Side-chain changes in a minibinder against a Caldanaerobius MazG protein

The starting design is a 67-residue, three-helix minibinder set against a MazG nucleotide pyrophosphohydrolase domain-containing protein from Caldanaerobius. All structures and binding effects here are predictions, and none has been measured.

Target sequence: MIKEMEERIDRLLIDKGFKKEWDMIYTSLSRDWGEQFAMKVLKFYLMALITSEIGEYINAVKKGLGAQEEQEEWADIFIRLMNIPILDRFDAQKAVEGKMDKNEKRPYMYGTPQEGKR

Starting binder: MDYLEALETYGDPSKPIDKSHPLYKLAEEYVRAWLGEDASEEDVNKFLRAVGRVAIYREERFGREKI

Predicted complex (target, then binder):
Amino acid sequence: MIKEMEERIDRLLIDKGFKKEWDMIYTSLSRDWGEQFAMKVLKFYLMALITSEIGEYINAVKKGLGAQEEQEEWADIFIRLMNIPILDRFDAQKAVEGKMDKNEKRPYMYGTPQEGKR
Amino acid sequence: MDYLEALETYGDPSKPIDKSHPLYKLAEEYVRAWLGEDASEEDVNKFLRAVGRVAIYREERFGREKI
């Protein structure tokens, strides 16, 4: 499911020319400053885009634009988040599943001794 | 305060780096996590200029297109 959506978003980036633009920017930054610097810059920029989309979601709620608009703004956040694993070439589904496994092992309410000691 | 608008300002070499914006602290933390706690203000400013140039370039080419 996450993997399939990641692939669909990657195809869109390719078909609309965004991935070519990313490659050109990456190449220019890498030439000037090195590959690690280039990747750090691009990832930080993507996080700033995500922060901006969160702001638009908050504005939709604040202006009472309705559930459809709020859901569309939420979808924008998700789509931009998926750009990071595409750029950094890691398995988003495996990352989320791994974190879920860890979260499921956490004590009740972050270690408060309420449930497990009865 | 729109984070993309702030980034575009950082990408303009005619303007000083505004250290009061939340993005500055985020970039400082990000660069220091990457380069070490002794990363200089110059390292942070260079990084922000580069991010800002990406933001300006993308805005001019695509606006705020969804990816």

The binder's first helix lies over target Ala48, Leu49, Thr51 and Ser52, and its second covers Gln36, Phe37, Lys40 and Phe44. The third follows a largely hydrophobic track from target Trp33 past Val41, Tyr45 and Ile25 to Glu21 and Phe18. Each variant is built on, and compared with, the best design so far, called the template.

1. Trp34 to Leu with Ile67 to Val ranks worse. The binder's Trp34, on helix 2, spans target Gln36, Phe37 and Lys40, while the smaller Leu reaches only Lys40. At the C-terminus, Val67 keeps target Leu13 and adds Leu12 and Phe18. Losing the broad indole ring is the likelier cost, though the changes are not separated here.

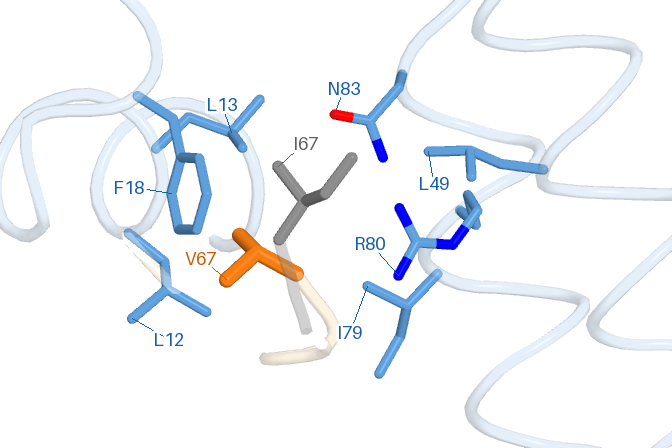
Ile67 to Val near target Leu12, Leu13 and Phe18, with the old side chain gray, the new one orange and target residues blue. Each close-up shows one of several predicted models, with close polar atoms joined by dashes; the text goes by what most predictions agree on, which may be fewer bonds.

2. Glu60 to Lys is predicted to be harmless. Neither side chain at this helix 3 position makes steady contact with the target, which probably explains why reversing the charge matters so little. The template stays.

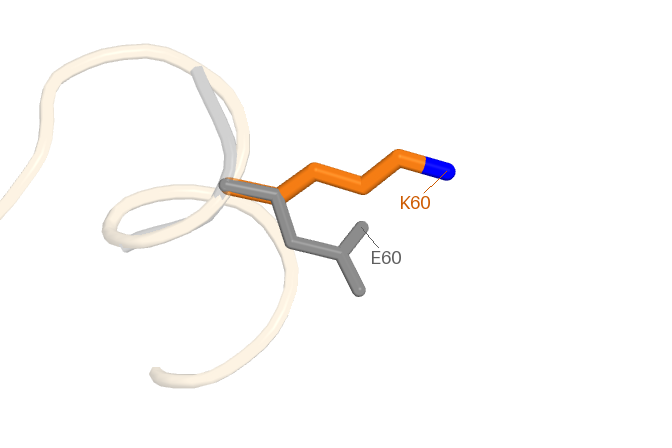
Glu60 to Lys, with no target residue close enough to draw.

3. Leu26 to Val, Arg61 to Met and Phe62 to Leu together are expected to reduce affinity. Val26 still meets target Phe44. On helix 3, however, the uncharged Met61 cannot keep the salt bridge to target Glu21, and Leu62 holds Phe18 but lets go of Glu21. A weaker grip on that glutamate is a plausible cause.

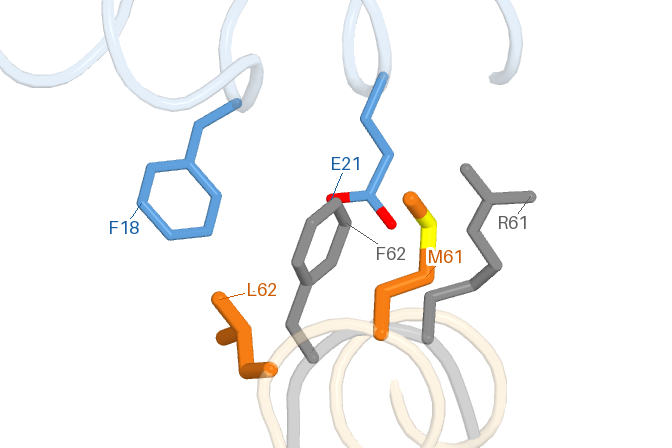
Arg61 to Met and Phe62 to Leu beside target Phe18 and Glu21.

4. Ala27 to Gly, Arg58 to Lys and Glu65 to Tyr leave the ranking about level. Lys58 trades target Ile25 for Trp22 and a salt bridge to Glu21, but Gly27 nearly loses Phe44, and Tyr65 drops Phe18 while keeping the backbone hydrogen bond to Arg80. Gains and losses may cancel, and none of these changes is kept.

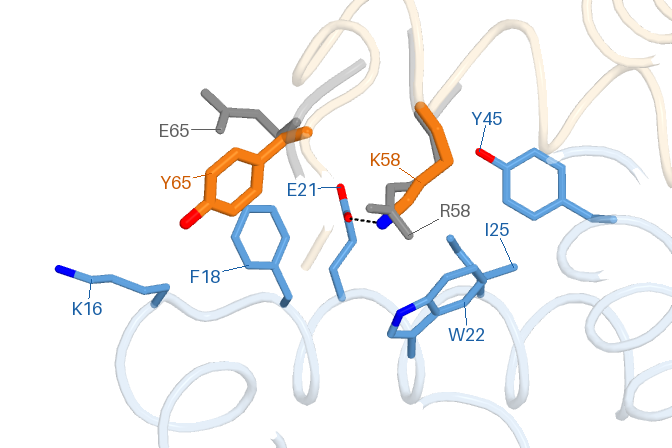
Arg58 to Lys and Glu65 to Tyr, with target Phe18, Glu21, Trp22, Ile25 and Tyr45.

5. Lys19 to Pro makes no real difference to the prediction. The position has no steady target contact before or after, and it sits in a binder loop, where proline is usually easier to accommodate than in a helix.

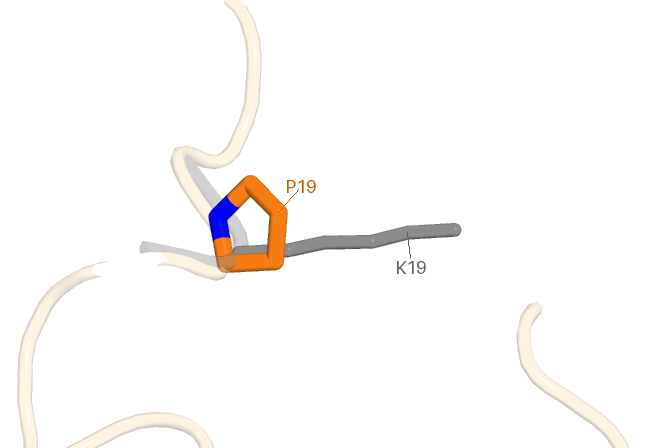
Lys19 to Pro, with no target residue near enough to appear.

6. Ala55 to Thr with Ile67 to Val is predicted to be harmless, with no gain to carry forward. Thr55 rests against target Tyr45 as Ala did, and Val67 adds Phe18 to the Leu13 contact. Since Val67 is tolerated here, the Trp34 change looks more responsible for the result of variant 1.

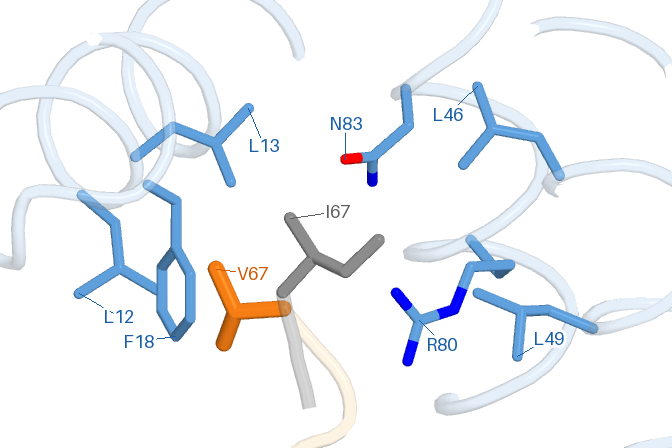
Ile67 to Val among target residues including Leu12, Leu13 and Phe18.

7. Glu65 to Lys ranks about the same. Near the end of helix 3, Glu65 touches target Phe18 and makes a backbone hydrogen bond to Arg80, whereas Lys only grazes Arg80. Those contacts appear to contribute little.

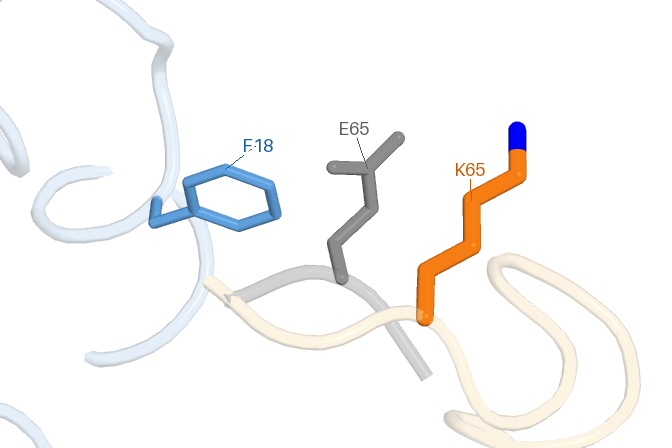
Glu65 to Lys next to target Phe18.

8. Trp34 to Leu with Ala55 to Thr is predicted to be harmful. Thr55 still touches target Tyr45, while Leu34 retains only Phe37. Both variants carrying Leu34 rank worse, yet their other changes are tolerated together in variant 6. The inference is that this site needs the reach of Trp, whose ring can lie against both a phenyl group and a lysine's aliphatic stem.

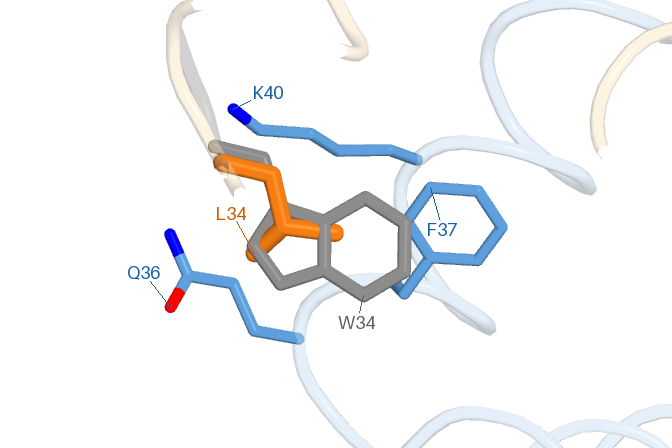
Trp34 to Leu with target Gln36, Phe37 and Lys40, the old binder laid onto the new pose.

9. Arg58 to Val is expected to enhance affinity, and this variant becomes the template. In helix 3, Arg58 lies against target Ile25 and Tyr45. Val keeps only Tyr45, while binder Phe62 gains target Gly17. Added contact hardly explains the result, so the benefit may come from taking a charge out of a largely hydrophobic patch.

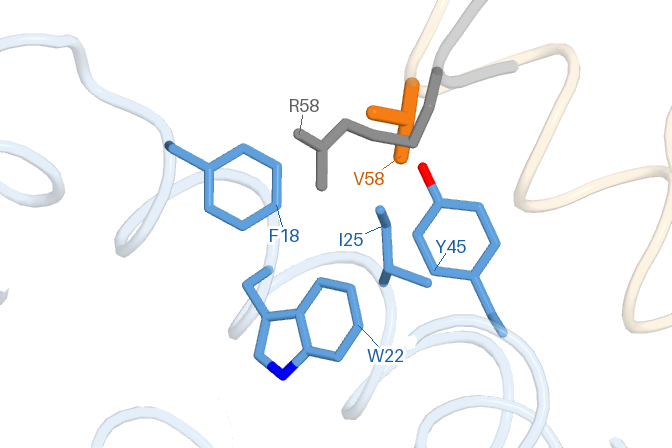
Arg58 to Val with target Phe18, Trp22, Ile25 and Tyr45.

10. Leu7 to Phe, Leu48 to Ile and Phe62 to Arg rank worse as a set. Phe7 adds target Tyr45 to Ala48, and Ile48 loses a marginal touch on Phe44. Arg62 forms a salt bridge with target Glu21 but gives up Gly17, and binder Tyr57 loses its hydrogen bond to Glu21. The new bridge may simply displace a useful interaction, although no single change can be blamed.

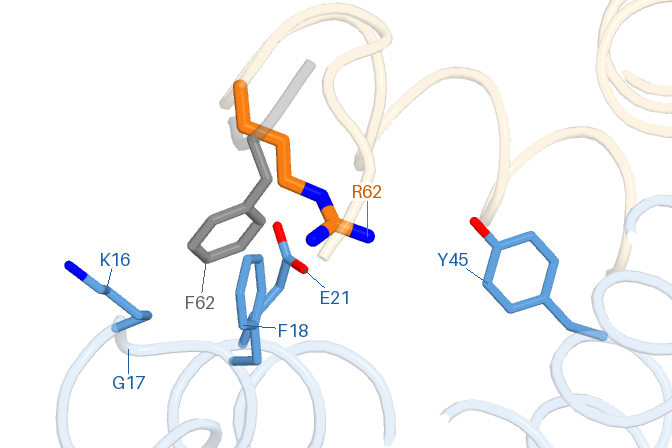
Phe62 to Arg near target Lys16, Gly17, Phe18, Glu21 and Tyr45.

11. Val58 to Met with Ile67 to Val is predicted to be helpful, and both enter the template. Where Val58 meets only target Tyr45, Met also reaches Phe18, Glu21 and Ile25, offering length without a charge. Val67 adds target Leu12. Met58 is the likelier contributor, since Val67 brings no gain in variant 6, but it is not tested alone.

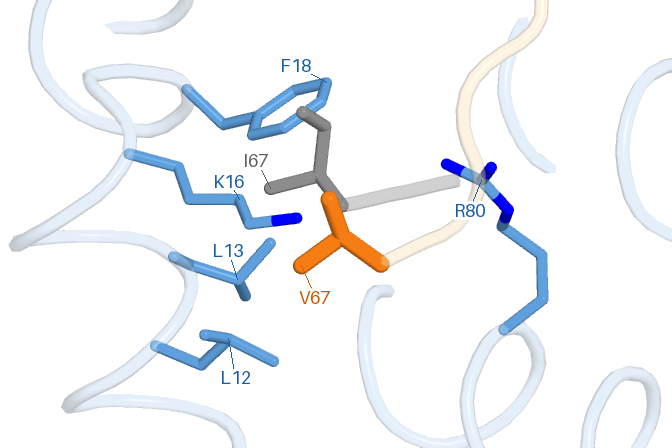
Ile67 to Val beside target Leu12, Leu13, Lys16, Phe18 and Arg80.

12. Tyr30 to Gln with Phe62 to His comes out about even, so the template is unchanged. Tyr30 on helix 2 covers target Lys40, Phe44 and Met47, while Gln only brushes the first two. His62 loses Gly17 but keeps Phe18 and Glu21, suggesting that another flat ring can stand in for Phe.

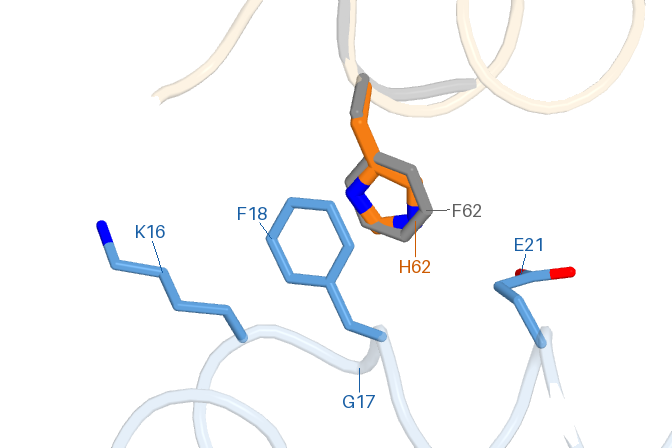
Phe62 to His with target Lys16, Gly17, Phe18 and Glu21.

13. Lys46 to Glu with Ala55 to Leu is predicted to be harmless and is not retained. The long Lys46 side chain in helix 3 lies along target Trp33 and Phe37, contact that the shorter Glu mostly loses. Leu55 stays on Tyr45, and binder Leu4 gains Ala48 and Ser52, which may compensate.

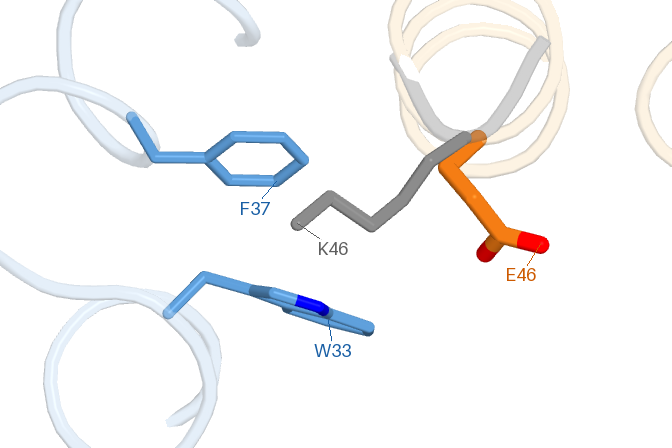
Lys46 to Glu beside target Trp33 and Phe37.

14. Tyr30 to Gln, Ala55 to Ile and Glu65 to Tyr rank alongside the template without replacing it. Gln30 keeps only target Phe44, Ile55 stays against Tyr45, and position 65 remains marginal. Binder Leu7 and Val31 pick up Phe44 as Ala27 leaves it, so neighbors may be covering for the missing Tyr30 ring.

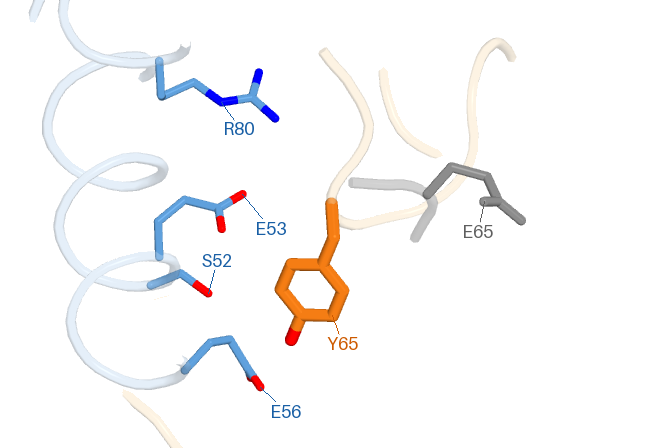
Glu65 to Tyr with target Ser52, Glu53, Glu56 and Arg80, the old binder laid onto the new pose.

15. Tyr3 to Ser, Ala50 to Trp and Val67 to Gln are expected to enhance affinity, and all three join the template. Ala50 in helix 3 touches target Phe37 and Val41, and Trp extends this to Leu29 and Trp33, a good match for a hydrophobic, aromatic patch. Ser3 replaces ring contact with a hydrogen bond to target Thr51 and touches Ser52, to which binder Asp2 now hydrogen bonds. Gln67 gives up the terminal contacts with Leu12, Leu13 and Phe18. Trp50 is an appealing explanation, but the credit belongs to the set.

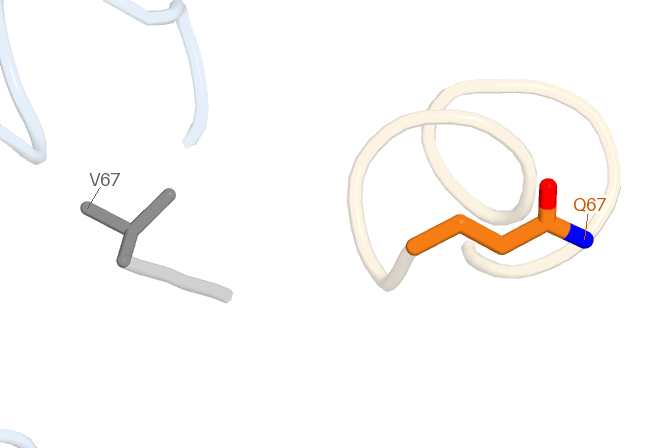
Val67 to Gln, the old binder laid onto the new pose, with no target residue close enough to draw.

16. Phe47 to Gly, Ala55 to Pro and Arg61 to Glu rank far worse. No reliable bound arrangement emerges, so the new contacts are unknown. In the template these residues meet target Lys40, Val41 and Phe44, then Tyr45, then Glu21, respectively. Gly removes a central ring, Pro probably disrupts helix 3, and Glu swaps a salt bridge for a like charge. Any of them could contribute.

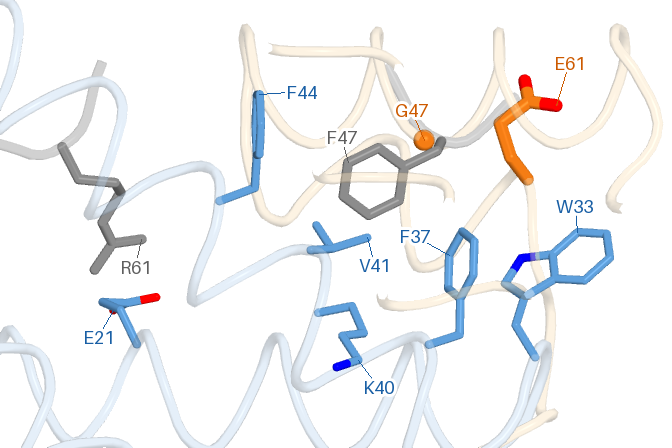
Phe47 to Gly and Arg61 to Glu with target Glu21, Phe37, Lys40, Val41 and Phe44, the variant laid onto the earlier design's pose.

The best design overall is variant 15, which ranks far better than the start and has a confidently predicted interface. It differs from the start by Tyr3 to Ser, Ala50 to Trp, Arg58 to Met and Ile67 to Gln.

Final binder: MDSLEALETYGDPSKPIDKSHPLYKLAEEYVRAWLGEDASEEDVNKFLRWVGRVAIYMEERFGREKQ

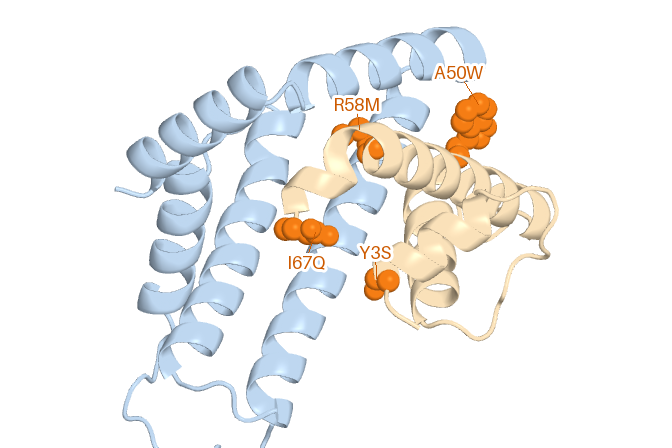
The final complex, with the target pale blue, the binder pale orange and side chains that differ from the start as orange spheres.

For this target, the predictions favor broad hydrophobic coverage from Leu29, Trp33 and Phe37 through Val41 and Phe44 to Tyr45 and Ile25. On the binder, that means Trp at 34, an uncharged side chain at 58 with Met the leading choice, and probably a large aromatic at 50. Phe47, Val51 and Val54 fill the middle, though the valines are never varied and Phe47 never alone. Polar groups suit the ends, with Tyr57 and Arg61 facing target Glu21, beside a ring at 62, and Ser3 facing target Thr51.

Binder positions 19, 60 and 65 look permissive, the C-terminal contacts seem dispensable, and position 55 accepts Ala, Thr, Leu or Ile. The predictions argue against shrinking Trp34 or putting a charge back at 58 and, less specifically, against weakening the contacts with target Glu21 or placing Gly and Pro in the binding face of helix 3.